Shaping an antibody Fv against an archaeal dephospho-CoA kinase

The target was the GTP-dependent dephospho-CoA kinase of Pyrobaculum arsenaticum. Its site consisted mostly of loops, flanked by helices and a short stretch of strand, and mixed charged with nonpolar side chains.

Target sequence: MTCYKLSRRRDLFAFPYPLTVWRDPPRSVEVVRDFVESYDIRHIYTVGDVVTRNFLEYGLAPTSVAVDEKTRRGIKVEGLGLYKRVIRVNNPPGYITEEAWAAVEEAVEGGVLIKVDGEEDMLSLAFIKLAPPRSVVAYGHYLGALVAIPVDWYRDSILRLFNYLEQCQQKA

Starting Fv: VH: EVQLLESGGDLVQPGGSLRLSCAASGFTFSSYAMSWVRQAPGKGLEWVSAISGSGGSTNYADSVKGRFTISRDNSQNTLYLQMNSLRVEDTAVYICAKDWGYSYGYFDYWGQGTLVTVSS VL: DIQMTQSPSSLSASVGDRVTITCRASQGISNYLAWFQQKPGKAPKSLIYAASSLQSKVPTQFSGSGSGTDFTLTISSLQPEDFATYYCQQYNSYPLTFGGGTKVEIK

A model of the two together, with the target as the first chain:
């Protein structure tokens, strides 16, 4: 997959796409769990340290996860040692690098922890593009909500955001 | 260091009841589905039952439906199997298995098992 | 219910042999197939998930292939520690089901 860089219309990337849950954990995770159980979701992917911690802590273990290496004050993500395949990637803010694409390609098969040097939030788009049927991709909204994208319903709509990305040349 | 330790296996008569336990440690128990898998002496593996991480969803093999009940206590990190109306063909080693995810169906860790003998 | 037919039920082989075990699902299961190894008196050990993905710390002589209904476990060069019984397992849908097993014995 080619490197992409966020170019314009950043407001569209911040839009609270369905499903957006405006509840604090554990209630936010419980809503997603009810959806997962009701619609026979097979794969759960989390992007971000807070989302990943909340899913692991409140009983909805992700298939694979992506976190950055920055420790937020007071935030610990317990249970990451159960992901036996660890992939480290460099991913600058606003980018989806070639190595980030390659990591997500492996991670959609499951059991992967992606540790991102840089920012991991754009990897949610890579997960949404590459996730198999019956998947949910979850990430945090900057206003504090949980966004959980069921790809069977919303993949094509969200992938139109690639129209606002530029291709880039990733140097080794 | 995931550990799964089964207990409660015993010798019982046909028609009897038995409750198995599996003590879990080394992971956030409530995040993962759990299963019971059994193996009759000299035979292959047979999946028995699964329960989601919250306990909100359960599934059973046809051979045990209506007789076995899977449950969990997330505050005690313990999985249970209540076995009623036991039959000779239920004789097996019962093995606790950790699901890889919330209800994925693939097992990454296994206990050593506890022997249930139903003798007529 | 999805029936898993595993063959052969047993085989004899020598150290260094290439061993192939097959597993067939009664209906399509995509790549939702796992392989397990079990030695006598021991718990099963996971080898492969997603038909072809090697579990961590599993030796590279093990490989898996297939999609849909037909799947294969290959041991490229049999080692002394590989004499065991092997099971396939589908996890496409409940009830979860195992193949009947393949016992790999020393010739």
């Amino acid at each position: 997959m080619t490197c992409y860089k966020l170019s314009r219309r950043r407001d569209l990337f911040a839009f609270p796409y369905p499903l957006t849950v405006w509840r604090d954990p554990p209630r936010s995770v419980e809503v997603v769990r009810d959806f997962v159980e009701s619609y026979d979701i097979r794969h759960i992917y989390t992007v971000g340290d807070v989302v990943t911690r909340n899913f692991l802590e409140y009983g909805l273990a992700p298939t694979s996860v992506a976190v950055d290496e920055k420790t937020r004050r007071g935030i610990k993500v317990e249970g990451l040692g159960l992901y036996k395949r660890v992939i480290r990637v460099n991913n600058p803010p606003g980018y989806i690098t070639e190595e980030a694409w390659a990591a997500v390609e492996e991670a959609v098969e499951g059991g992967v922890l992606i540790k991102v040097d840089g920012e991991e939030d754009m990897l949610s788009l890579a997960f949404i593009k590459l996730a198999p049927p019956r998947s949910v991709v979850a990430y945090g909204h900057y206003l504090g909500a949980l966004v959980a994208i069921p790809v069977d319903w919303y993949r094509d709509s969200i992938l139109r955001l690639f129209n606002y990305l530029e291709q880039c040349q990733q140097k080794a | 260091e995931v550990q799964l330790l089964e207990s409660g296996g015993d010798l019982v008569q046909p028609g009897g009841s038995l409750r198995l336990s599996c003590a879990a440690s080394g992971f956030t128990f409530s995040s993962y589905a759990m299963s019971w898998v059994r193996q009759a002496p000299g035979k292959g593996l047979e999946w028995v039952s699964a329960i989601s991480g919250s306990g909100g969803s359960t599934n059973y093999a046809d051979s045990v439906k209506g007789r076995f009940t899977i449950s969990r206590d997330n505050s005690q990190n313990t999985l249970y199997l209540q076995m009623n109306s036991l039959r000779v063909e239920d004789t097996a080693v019962y093995i606790c298995a950790k699901d890889w995810g919330y209800s994925y169906g693939y097992f990454d860790y296994w206990g050593q098992g506890t022997l249930v003998t139903v003798s007529s | 219910d999805i029936q898993m037919t595993q063959s052969p039920s047993s085989l004899s082989a020598s150290v260094g042999d290439r061993v192939t075990i097959t597993c067939r699902a009664s209906q399509g299961i995509s790549n939702y197939l796992a392989w397990f190894q079990q030695k006598p008196g021991k718990a099963p050990k996971s080898l492969i998930y997603a038909a072809s993905s090697l579990q961590s710390k599993v030796p590279t002589q093990f490989s898996g292939s297939g999609s849909g209904t037909d799947f294969t476990l290959t041991i490229s060069s049999l080692q002394p520690e590989d004499f065991a019984t092997y099971y396939c397992q589908q996890y496409n849908s409940y009830p979860l089901t195992f193949g009947g097993g393949t016992k790999v014995e020393i010739k």

Nothing was measured in a laboratory: every structure and every outcome was a computational prediction. Binder residues carry the prefix VH or VL and are numbered sequentially along each chain, while unprefixed residues belong to the target. Each mutant was compared with the baseline, the best design up to that point.

At the start, VH Y102 lay against R33, E37, G59 and L60, VH Y32 against A61 and L82, and VH W100 against G110 and G111. The backbones of VH Y104, VL Y91 and VL N92 hydrogen-bonded to R42.

Our model suggested that VL S30→R did not affect recognition of the target. The CDR-L1 serine had no stable partner, whereas arginine reached P133. That added contact apparently counted for little, and the baseline stayed.

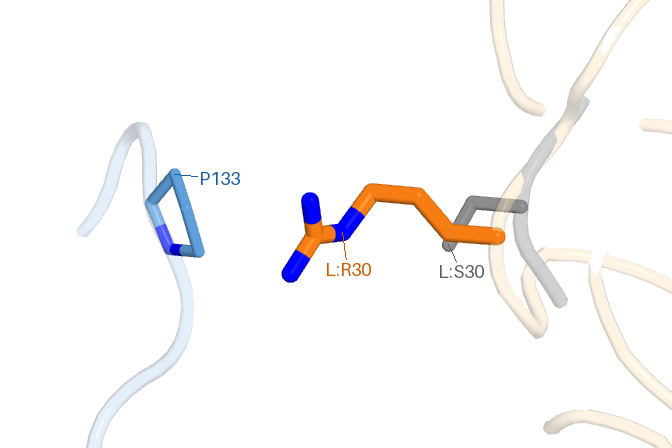
VL S30→R near target P133, with the old side chain gray, the new one orange and the target's residues blue. Dashes in these pictures mark polar contacts in a single prediction; the description keeps to bonds found in a majority of the models.

The mutant VL N92→Y was classified as reducing predicted affinity. The CDR-L3 asparagine had bonded to R42 through its backbone. With tyrosine, the complex could not be modelled reliably, so no contacts explained the loss. The mutation was dropped.

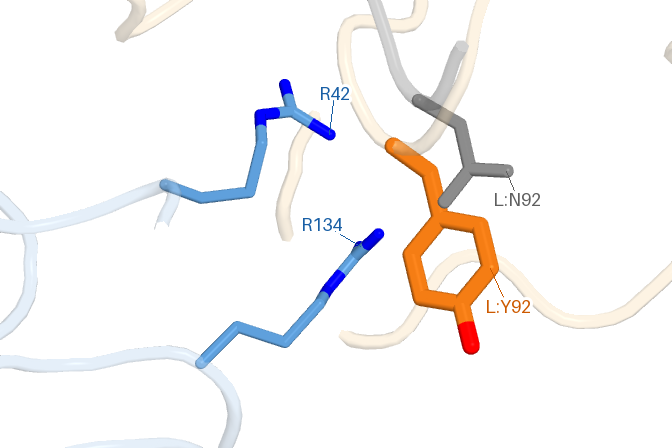
VL N92→Y with target R42 and R134.

The predicted effect of VL N92→W on binding was neutral. Tryptophan kept the backbone hydrogen bond to R42 and added one to R134, while VH S54 lost touch with R33. A large ring could evidently fit here, but it was not adopted.

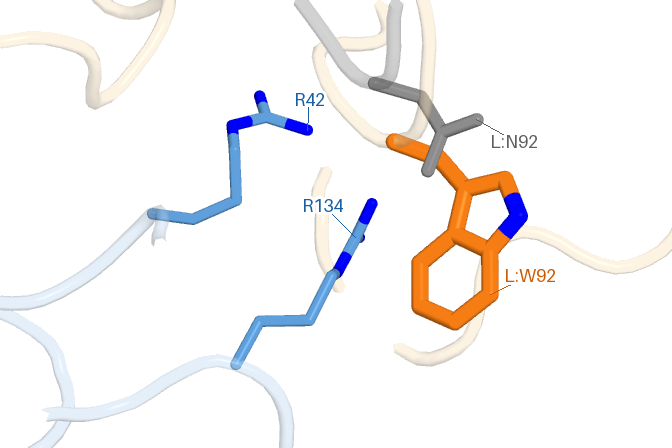
VL N92→W with target R42 and R134.

VH S57→R/VL N92→D was predicted to leave the Fv binding more tightly. VH S57 had only grazed E37, whereas arginine rested against it and formed a salt bridge with D40. VL D92 preserved the backbone bond to R42. A positive charge beside these acidic target residues was a plausible source of the gain, although neither mutation was tested alone. Both entered the baseline.

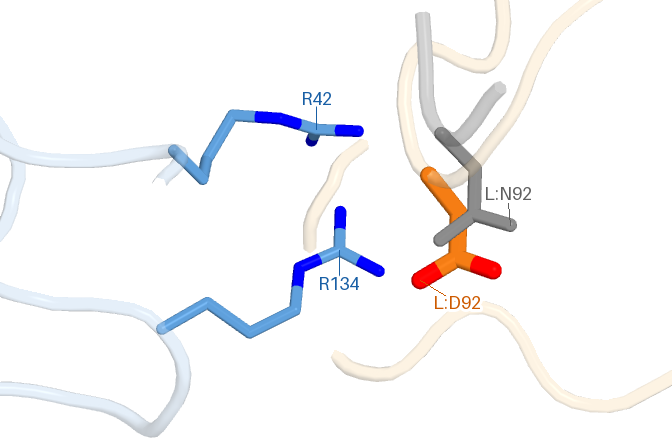
VL N92→D with target R42 and R134.

The VL D92→Y mutant was a worse predicted binder than the baseline and was discarded. Its backbone bonded to R134 in place of R42, and across the interface VH S31 lost its hold on L56 and A61. Since tryptophan had been tolerated, bulk alone was an unlikely cause. Tyrosine may have shifted how the Fv sat on the site.

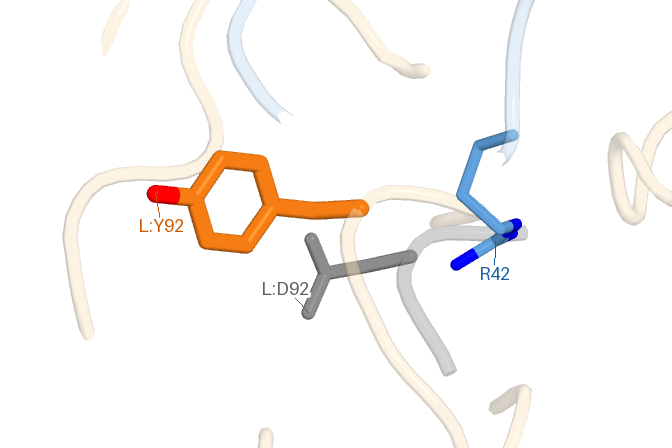
VL D92→Y beside target R42.

Our model suggested that VH G101→F/VL S30→R greatly enhanced recognition. Glycine, lacking a side chain, had merely brushed A61. Phenylalanine settled among P62, T63, L82, Y83 and G111, and VL R30 again met P133. Because the VL mutation had been neutral alone, albeit on an earlier baseline, the ring probably supplied most of the gain by burying nonpolar surface. Both mutations were carried forward.

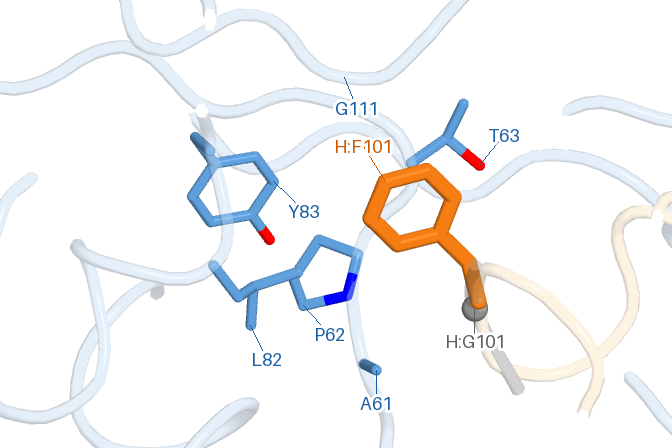
VH G101→F among target A61, P62, T63, L82, Y83 and G111.

VH Y104→T was classified as neutral for predicted affinity. Threonine retained the backbone bond to R42 and the contact with H43, but gave up tyrosine's contact with T63 and its hydrogen bond to the E109 backbone. The ring thus seemed dispensable, perhaps helped by new contacts elsewhere, such as VL N31 with E109. The baseline kept tyrosine.

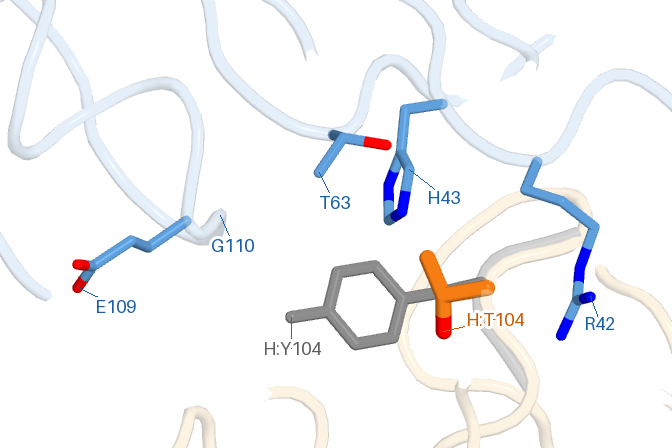
VH Y104→T with target R42, H43, T63, E109 and G110.

The computed effect of VH S30→R/VH S103→F on binding was neutral. VH S30 had scarcely reached G59, while arginine hydrogen-bonded to the E57 backbone. VH S103 had bonded to I41 and R42, while phenylalanine only skimmed R42. A gain and a loss may have cancelled, and neither mutation was kept.

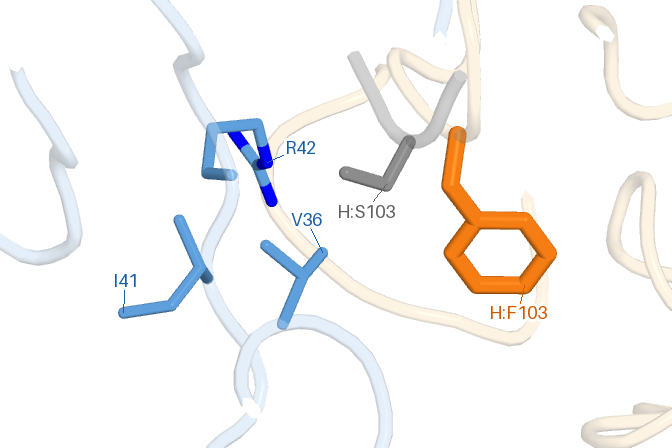
VH S103→F with target V36, I41 and R42.

VH R57→K/VL Y32→W was predicted to tighten binding. Lysine kept the salt bridge to D40, though without arginine's close packing. In CDR-L1, tryptophan preserved tyrosine's contacts with H43 and P132 and extended to E109. The broader ring may have covered this patch better, but the mutations came together and so shared the credit. Both joined the baseline.

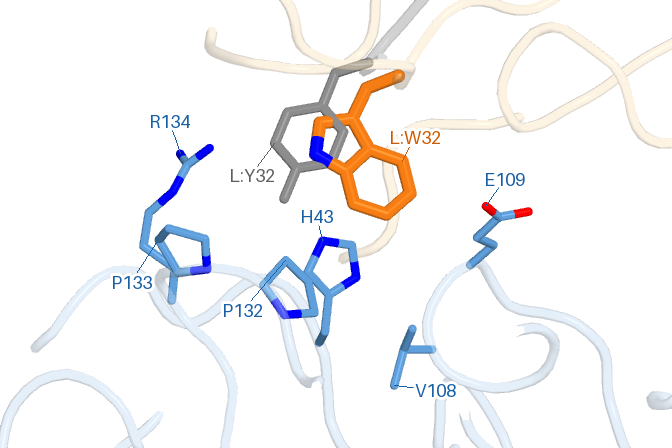
VL Y32→W with target H43, V108, E109, P132, P133 and R134.

The VH K57→R/VL S93→D mutant was modelled as binding about as well as the baseline. Arginine, like lysine, paired with D40, and it also bonded to the E37 backbone. VL S93 had hardly touched R42. Aspartate formed a salt bridge with R134, but sat near the like charge of D40, and VL D92 lost the bridge it had by then formed with R134. One ion pair had apparently just replaced another, and the baseline stood.

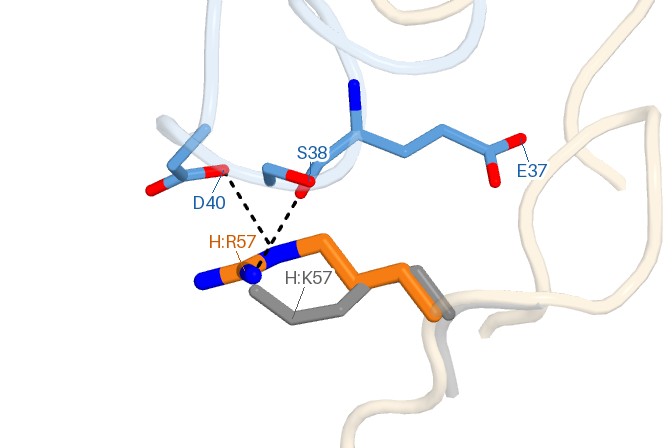
VH K57→R with target E37, S38 and D40.

Our model suggested that VL Q55→E left recognition unchanged. The CDR-L2 glutamine had only a glancing contact with K84. Glutamate lay against that lysine and formed a salt bridge, while VL S56 lost contact with it. Ion pairs often barely repay the cost of shedding water, which may have applied here. The mutation was set aside.

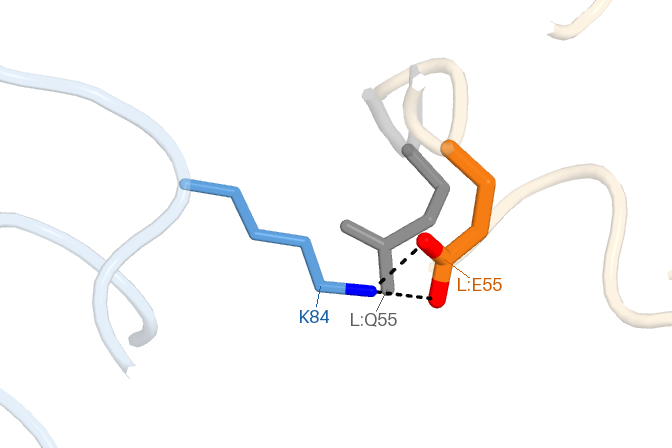
VL Q55→E beside target K84.

The mutant VH T28→K/VL S93→D was classified as affinity-neutral in the prediction. Threonine had no consistent partner, whereas lysine leaned on E57 and bonded to its backbone. VL D93 again traded serine's faint contact with R42 for a bridge to R134. These additions brought no evident benefit and were not retained.

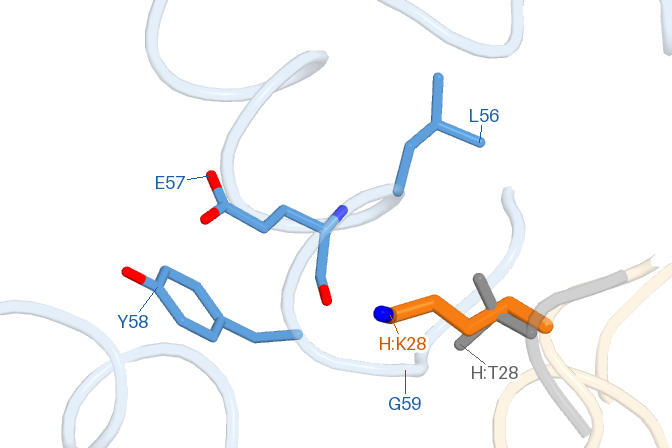
VH T28→K with target L56, E57, Y58 and G59.

The predicted effect of VH K57→R/VH S103→F/VL S93→D on binding was negative. VH R57 kept the D40 bridge, and VL D93 again took R134 from VL D92 while lying near D40. VH F103 held its own backbone bond to R42 but lost serine's bonds to the I41 and R42 backbones. The other two mutations had been neutral together, which pointed to phenylalanine as the burden in this combination, although it had been tolerated alongside VH R30. The baseline was unchanged.

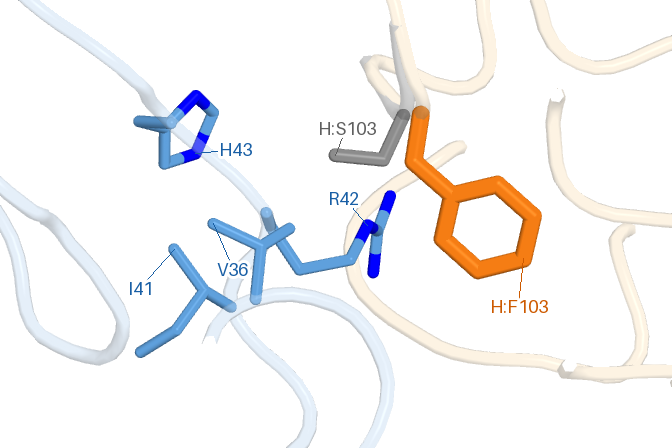
VH S103→F with target V36, I41, R42 and H43.

VH S103→F/VH D108→I was predicted to leave the Fv binding about as tightly as before. Phenylalanine again forfeited serine's side-chain hydrogen bonds. Isoleucine just reached K84, where aspartate had made no lasting contact, and VH W100 also gained contact with K84. The cost of VH F103 therefore seemed to depend on its companions, in a way the contacts did not fully explain. Neither mutation was adopted.

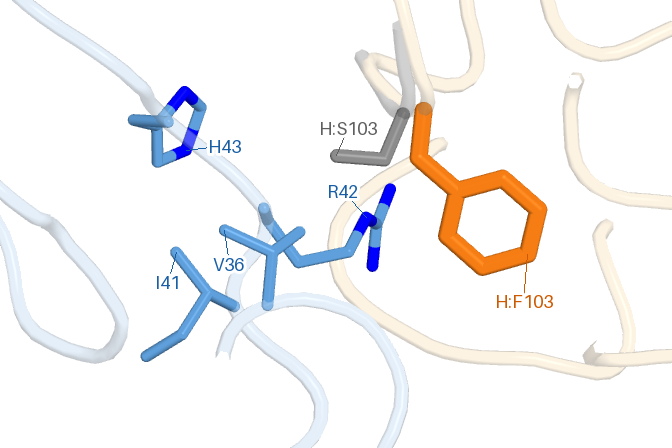
VH S103→F near target V36, I41, R42 and H43.

The best design overall carried VH S57→K/VH G101→F/VL S30→R/VL Y32→W/VL N92→D. It was predicted to bind far better than the starting Fv, and its interface was modelled with confidence.

Final Fv: VH: EVQLLESGGDLVQPGGSLRLSCAASGFTFSSYAMSWVRQAPGKGLEWVSAISGSGGKTNYADSVKGRFTISRDNSQNTLYLQMNSLRVEDTAVYICAKDWFYSYGYFDYWGQGTLVTVSS VL: DIQMTQSPSSLSASVGDRVTITCRASQGIRNWLAWFQQKPGKAPKSLIYAASSLQSKVPTQFSGSGSGTDFTLTISSLQPEDFATYYCQQYDSYPLTFGGGTKVEIK

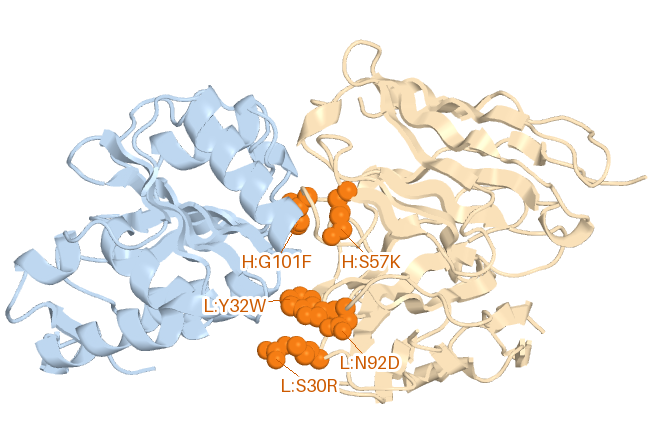
The whole final complex, with the target pale blue, the binder pale orange and the side chains that differ from the start as orange spheres.

Taken together, the predictions favored an aromatic ring at VH 101 against P62, T63, L82, Y83 and G111, the likeliest source of the largest gain. They also favored a positive side chain at VH 57, either lysine or arginine, facing D40. Tryptophan at VL 32 over H43, E109 and P132, and aspartate at VL 92 beside R42 and R134, each belonged to an improving pair. Around these, VH W100 covered L82 and G111, VH Y102 lay along the helix bearing R33, V36 and E37, and backbone hydrogen bonds from both chains held R42.

The predictions disfavored tyrosine at VL 92, and they made a small, hydrogen-bonding serine a safer choice than phenylalanine at VH 103. Extra charges facing E57 or K84, or a second acid competing for R134, added contacts without improving predicted binding.